The chemical problem at this site on the VRR-NUC domain-containing protein from Gemmata massiliana was one of mixed character: helices rich in glutamate flanked a strand bearing both an arginine and aromatic side chains. A binder had to accommodate opposite charges and nonpolar surface together.

Target sequence: MGMKIPRNVADDCLRLAGIDPLEGASESEFQAQLVREAKRLGWECYHTHDSRRSEAGFPDLVLIRGPVLIVAELKVKRNKPTAAQVKWLELFAGAGARAFHWRPENWAEIVEQLRAA

Starting nanobody: QVQLQESGGGLVQPGGSLRLSCAASGSSVSSYNMGWYRQPPGKQREWVATIHLDGPTIYADSVKGRFAISRDNAKNTVYLQMNDLKPEDTAVYYCNAYRGARDSWGQGTQVTVSS

Modelled complex:
């Protein structure tokens, strides 16, 4: 059986070397790393599997821990939120959720948002 | 729409302190998550601290224990108290107001930490 280094260990090594593991990440890679970290920190996570069967613009992620509800729209590169995505984020924010559009560049902030109650 | 103006930057020696102010107009700071970001010379903008509209504060690891974010609703102003400053803290500091898909940024204030 060949040895396999888990991705989270490899990412930690790259961070210690000053290399950002999310640089150039696809949206799905960014989502996967975010969901992995959220679960490690005790969040219940839901992500949209097939946007064709969801309401237009519904956020990519819904995260719940205790009384805190986070919804997030994930973007990479220069992509901007659509009008439908903006509408959903504003509706959630008005209902008391913490609503974000997040990019890989926001990783340090994302981690601290997930650590905080 | 909220408009933000930072002030309080300057030149300070290592180990020194500065307090940055972010005065808001057009809307109340209590309606937003308020944050400080910084852009070191030649580097990407990085997050420093956030105060949530419902009160909790969070900090980047590099500033925990040295920086404190606070909000004064009566003055419609957010502060960043920066203590034990290091050369690595040299950057343009930006204030940000964020809620949902909306965000607003100030023009920035320069902080230089140099011997």
């Amino acid at each position: 059986m060949g040895m396999k280094i888990p991705r989270n260990v490899a990412d930690d090594c790259l961070r210690l070397a000053g290399i950002d593991p999310l640089e150039g990440a696809s949206e799905s890679e960014f989502q996967a790393q975010l969901v992995r970290e959220a679960k490690r920190l005790g969040w219940e996570c839901y992500h949209t599997h097939d946007s064709r069967r969801s309401e237009a613009g519904f956020p990519d992620l819904v995260l719940i821990r205790g009384p805190v509800l986070i919804v997030a729209e994930l973007k990479v590169k220069r992509n901007k939120p659509t009008a439908a995505q903006v509408k959903w984020l504003e509706l959630f924010a008005g209902a008391g959720a913490r609503a974000f559009h997040w990019r890989p560049e926001n990783w340090a902030e994302i981690v601290e948002q997930l650590r905080a109650a | 729409q909220v408009q933000l103006q930072e002030s309080g930057g300057g030149l300070v020696q290592p180990g020194g302190s500065l307090r940055l102010s972010c005065a808001a107009s057009g809307s109340s700071v209590s309606s937003y998550n308020m944050g400080w970001y910084r852009q070191p010379p030649g580097k990407q903008r990085e997050w420093v601290a956030t105060i949530h509209l419902d009160g909790p504060t969070i900090y980047a690891d590099s500033v925990k224990g040295r920086f404190a974010i606070s909000r004064d609703n009566a003055k419609n102003t957010v502060y960043l108290q920066m203590n034990d400053l290091k050369p690595e803290d040299t950057a343009v500091y930006y204030c940000n107001a964020y809620r949902g898909a909306r965000d607003s940024w100030g023009q920035g204030t320069q902080v230089t930490v140099s011997s």

Residues were numbered sequentially along each chain, not by an antibody scheme. All structures were computed, and the binding outcomes were predictions drawn from them, not measurements. Every replacement was in the binder. Each mutant was built from and compared with the incumbent, the best design at that point, and was discarded unless it took over.

## Mutant 1

With phenylalanine in place of Tyr98 and glutamine in place of Ala101, predicted binding fell sharply. In CDR3, Tyr98 had rested against target Phe100, while Ala101 had touched target Val86 and hydrogen-bonded through its backbone to target Glu90. The mutant could not be placed reliably; glutamine may have crowded a close approach.

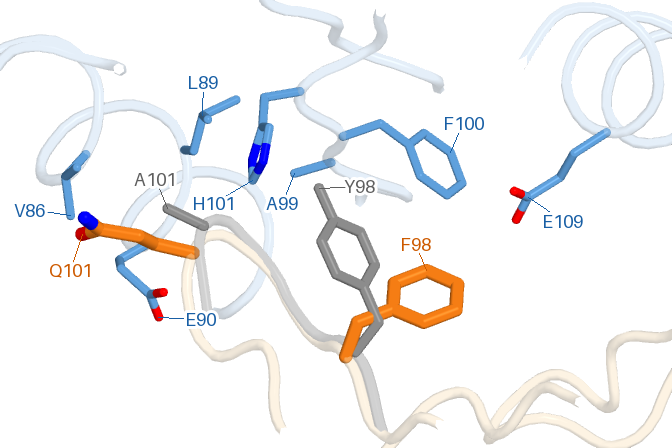
Phe98 and Gln101 laid onto the earlier pose near target Val86, Glu90 and Phe100, with old side chains gray, new ones orange and target residues blue. These views use one predicted model apiece and draw its polar contacts as dashes; a bond that most other predictions lack is treated as absent in the text.

## Mutant 2

Leucine in place of Asp54, lysine in place of Pro56 and arginine in place of Gly100 were together predicted to be strongly affinity-reducing. No dependable complex emerged. Leucine could not reproduce the salt bridge from Asp54 to target Arg98, and lysine brought a like charge near that arginine; either may have contributed.

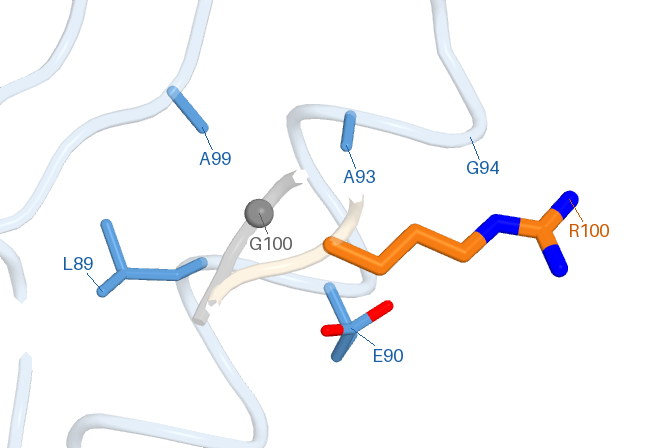
Arg100 in place of glycine, laid onto the earlier pose beside target Leu89, Glu90 and Ala93.

## Mutant 3

The mutant with leucine in place of Pro56, threonine in place of Tyr98 and valine in place of Gly100 was predicted to bind far better and became the incumbent. Where proline and glycine had only grazed the surface, Leu56 lay against target Arg98 and Ala116, and Val100 against target Leu89 and Glu90. This added nonpolar contact plausibly outweighed Thr98's disengagement from the target. As the pose shifted, binder Thr50 gained a hydrogen bond to target Glu109, and binder His52 left target Arg98 for target Phe100.

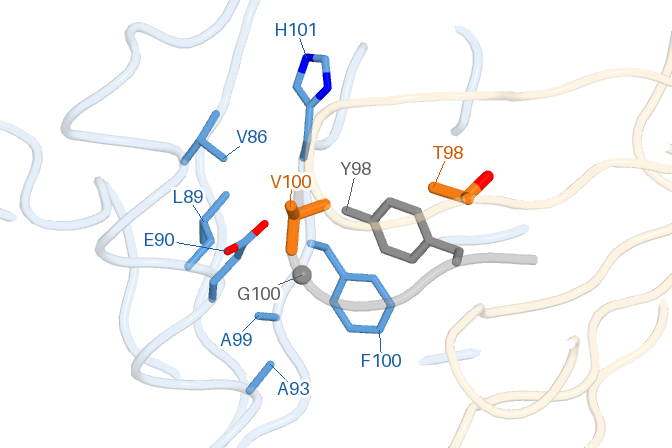
Val100 and Thr98 in place of glycine and tyrosine, with target Leu89, Glu90 and Phe100.

## Mutant 4

With alanine in place of Leu56 and arginine in place of Tyr59, predicted binding declined. The pose moved, and alanine only brushed target Arg98, surrendering the leucine's packing there and on target Ala116. That loss seemed the likelier cause, since binder position 59 remained at the fringe of target Glu112.

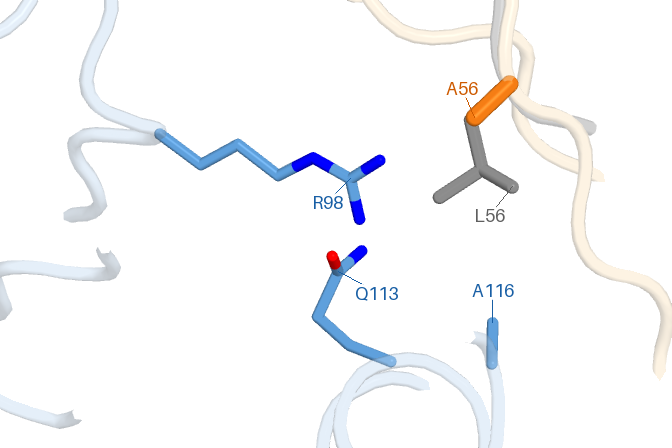
Ala56 in place of leucine, near target Arg98 and Ala116.

## Mutant 5

Leucine in place of Asn33 and tyrosine in place of Asp54 were rated strongly affinity-reducing in the prediction, which left the binding mode uncertain. Asn33, in CDR1, had scarcely reached target Phe100, so suspicion fell mainly on the lost charge pair with target Arg98.

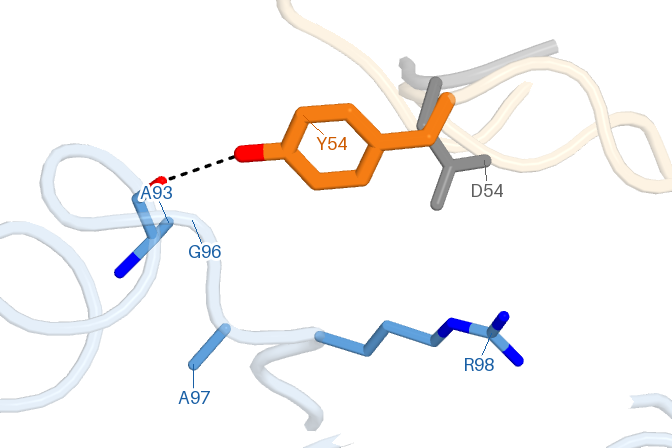
Tyr54 in place of aspartate, near target Ala93 and Arg98.

## Mutant 6

Against the incumbent, lysine in place of both Thr50 and Val100 gave much worse predicted binding and no credible pose. These residues had respectively hydrogen-bonded to target Glu109 and packed against target Leu89 and Glu90. The nearby glutamates apparently could not compensate for substituting long, charged chains for compact ones.

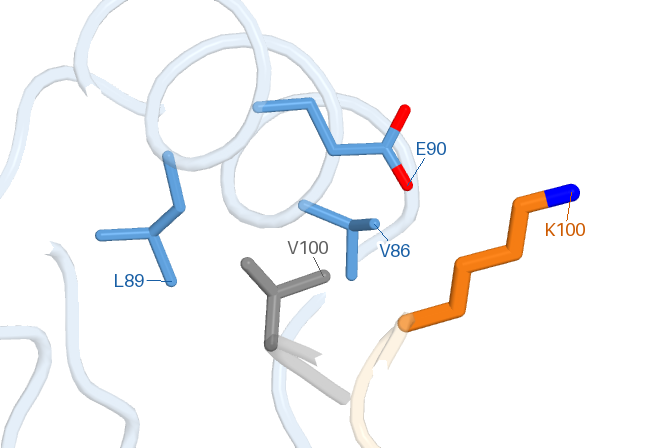
Lys100 in place of valine, laid onto the earlier pose beside target Leu89 and Glu90.

## Mutant 7

Predicted binding dropped steeply with arginine in place of Tyr59 and glycine in place of Ala101. The pose shifted, Arg59 stayed peripheral, and glycine lost the alanine's faint contacts with target Pro81 and Val86. Such small differences did not explain the decline, although glycine may have loosened CDR3.

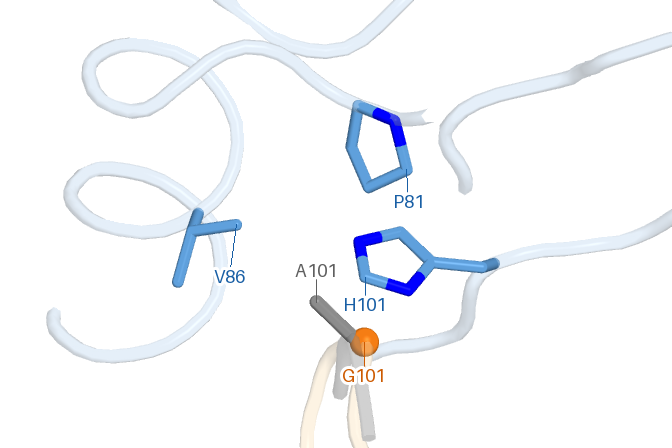
Gly101 in place of alanine, near target Pro81, Val86 and His101.

## Mutant 8

Phenylalanine in place of His52 with leucine in place of Asp54 was predicted to be strongly affinity-reducing. No reliable arrangement was found. Both CDR2 replacements removed polar groups, probably at the cost of the histidine's hydrogen bond to target Gln113 and the aspartate's salt bridge to target Arg98.

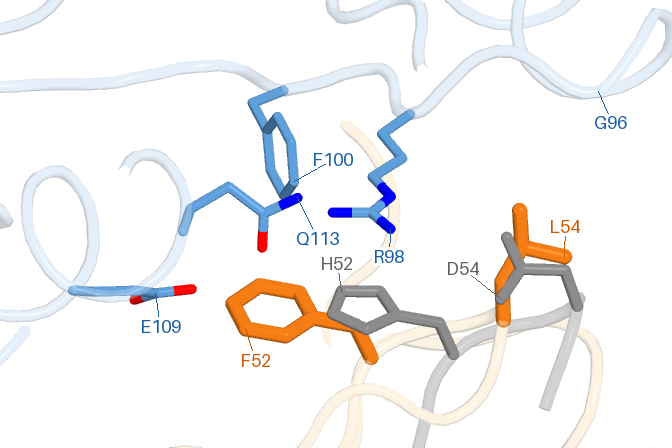
Phe52 and Leu54 in place of histidine and aspartate, with target Arg98, Phe100 and Gln113.

## Mutant 9

The mutant with phenylalanine in place of Leu56 and valine in place of both Ile58 and Tyr59 was predicted to bind far worse. In a shifted pose, Phe56 kept the leucine's partners and reached target Ala117, Val58 still lay against target Glu112 and Gln113, and Val59 remained marginal. The contacts offered no clear explanation.

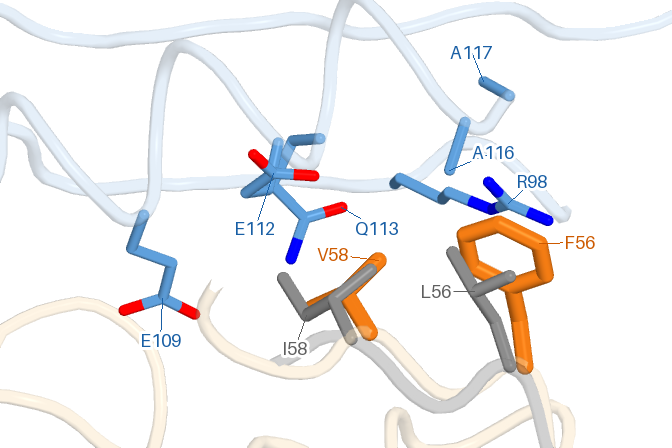
Phe56 and Val58 in place of leucine and isoleucine, near target Arg98, Gln113 and Ala116.

## Mutant 10

With threonine in place of Asn33, tyrosine in place of Asp54 and isoleucine in place of Val100, computed binding fell heavily. The complex was poorly defined. The salt bridge to target Arg98 had again been forfeited, obscuring any effect of enlarging the valine beside target Leu89.

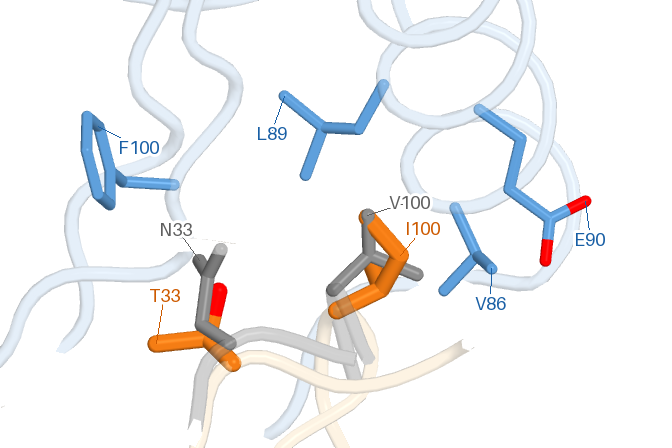
Ile100 and Thr33 in place of valine and asparagine, with target Leu89, Glu90 and Phe100.

## Mutant 11

Asparagine in place of His52 and serine in place of Arg99 were predicted to be affinity-enhancing, and this mutant became the incumbent. Asn52 preserved the hydrogen bond to target Gln113 but not the packing on target Phe100, while Ser99 gave up the arginine's salt bridge to target Glu90. These losses did not account for the gain; smaller residues may have let the shifted binder settle better.

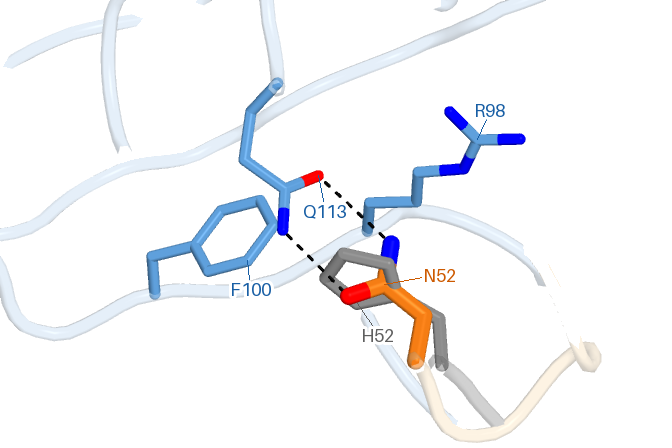
Asn52 in place of histidine, near target Phe100 and Gln113.

## Mutant 12

Relative to the new incumbent, tyrosine in place of each of Thr50, Asp54 and Leu56 gave far worse predicted binding, without a trustworthy pose. The original residues had engaged target Glu109, Arg98 and Ala116, respectively. The rings may have overfilled the CDR2 face, besides removing its acidic partner for the arginine.

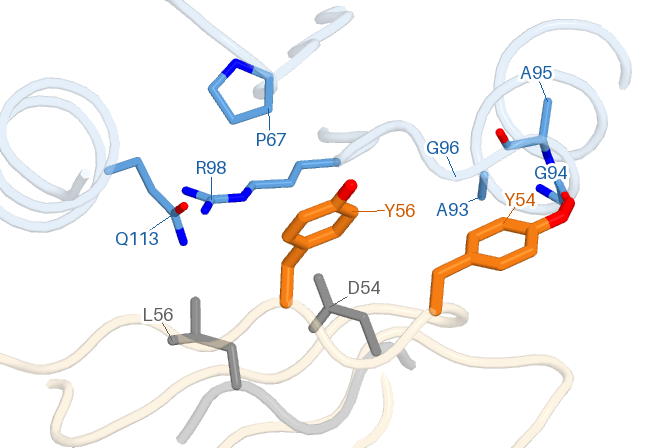
Tyr54 and Tyr56 in place of aspartate and leucine, near target Arg98 and Gln113.

## Mutant 13

Modeled binding deteriorated greatly with asparagine in place of Ile58 and isoleucine in place of Val100, and the binder's placement became uncertain. Ile58 had covered target Glu112 and Gln113, whose aliphatic portions may have suited it better than a polar amide. Alternatively, Ile100 may have been too large for the valine's seat among target Leu89, Glu90 and Ala99.

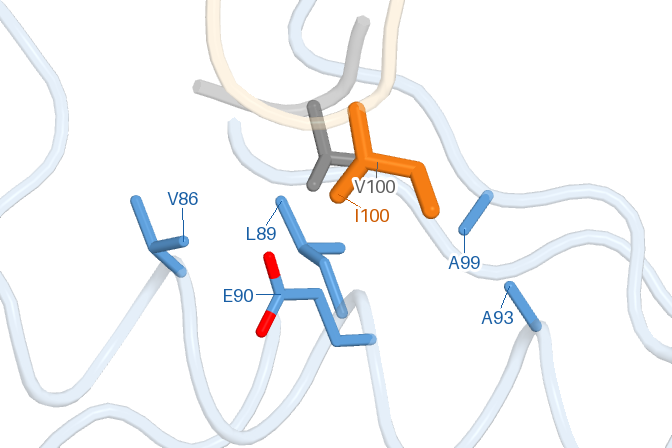
Ile100 in place of valine, beside target Leu89, Glu90 and Ala99.

## Mutant 14

Tryptophan in place of Asn52, serine in place of Leu56 and asparagine in place of Tyr59 were predicted to be strongly affinity-reducing. No convincing complex formed. A bulky indole plausibly disrupted the hydrogen bond to target Gln113, while serine offered little to replace the leucine's contact with target Ala116.

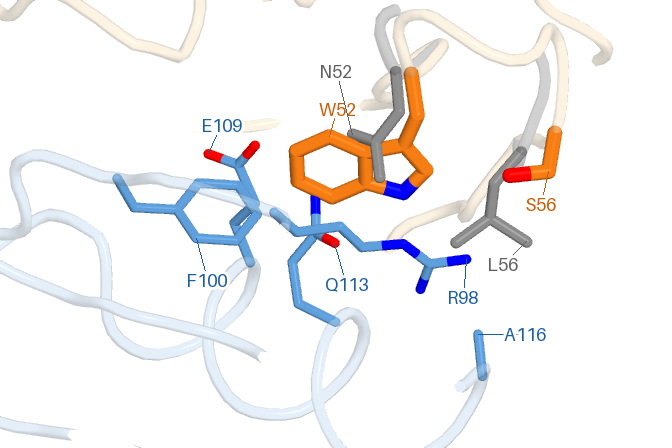
Trp52 and Ser56 in place of asparagine and leucine, laid onto the earlier pose near target Gln113 and Ala116.

## Mutant 15

The mutant with valine in place of Asn33 and arginine in place of Thr50 was predicted to bind worse. Arg50 exchanged the threonine's hydrogen bond for packing and a salt bridge with target Glu109, while Val33 made no lasting contact. The new ion pair may not have repaid the cost of confining and desolvating arginine.

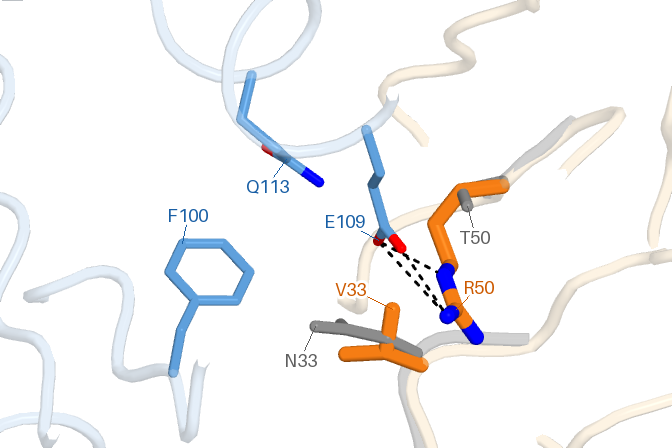
Arg50 and Val33 in place of threonine and asparagine, with target Phe100 and Glu109.

## Mutant 16

With tyrosine in place of Ser99 and serine in place of Asp103, predicted binding rose, and the mutant became the incumbent. Tyr99 packed against target Glu90, where serine had made no stable contact, and binder Ala101 settled against target His101. Neither residue at binder position 103 engaged the target steadily, although removing an acid may have eased repulsion from the glutamate-rich site.

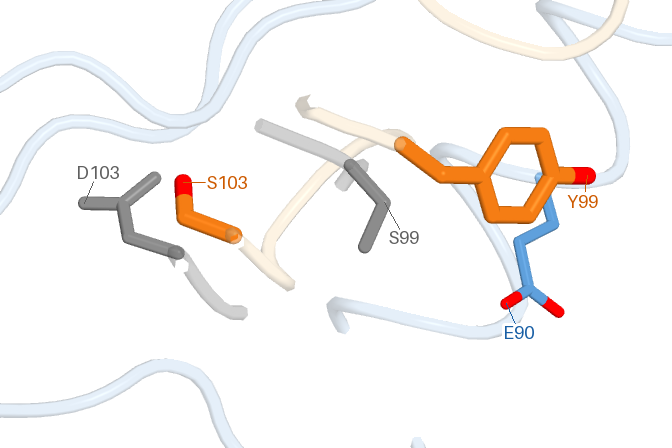
Tyr99 and Ser103 in place of serine and aspartate, with target Glu90.

## Final design and site preferences

The best design overall was mutant 16, which combined Asn52, Leu56, Thr98, Tyr99, Val100 and Ser103. It had a confidently modeled interface and far better predicted binding than the starting nanobody.

Final sequence: QVQLQESGGGLVQPGGSLRLSCAASGSSVSSYNMGWYRQPPGKQREWVATINLDGLTIYADSVKGRFAISRDNAKNTVYLQMNDLKPEDTAVYYCNATYVARSSWGQGTQVTVSS

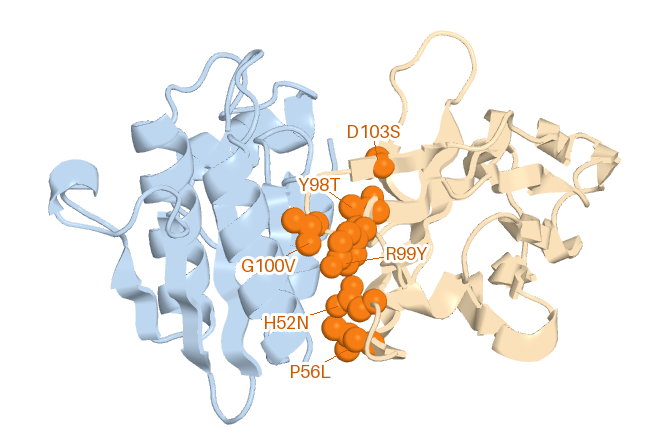
The final complex, with the target pale blue, the binder pale orange and side chains differing from the start as orange spheres.

Because replacements were made in groups, individual preferences remained inferences. In CDR2, the predictions favored aspartate at 54 opposite target Arg98, compact polar residues at 50 and 52 for target Glu109 and Gln113, and medium-sized aliphatic residues at 56 and 58 against target Ala116, Glu112 and Gln113. In CDR3, they favored valine at 100 on target Leu89 and alanine at 101 by target His101, with Tyr99 packing on target Glu90 and Arg102 forming a salt bridge to it. Framework Tyr37, Trp47 and Lys64, never varied, engaged the target helix carrying Glu109 and Glu112.

The predictions disfavored mutants that removed binder Asp54, enlarged Thr50 or Val100, put large aromatic residues at 52 or 56, or shortened Leu56. Adding positive charge opposite the target's glutamates brought no predicted benefit in the combinations tried, where close fit appeared to matter more.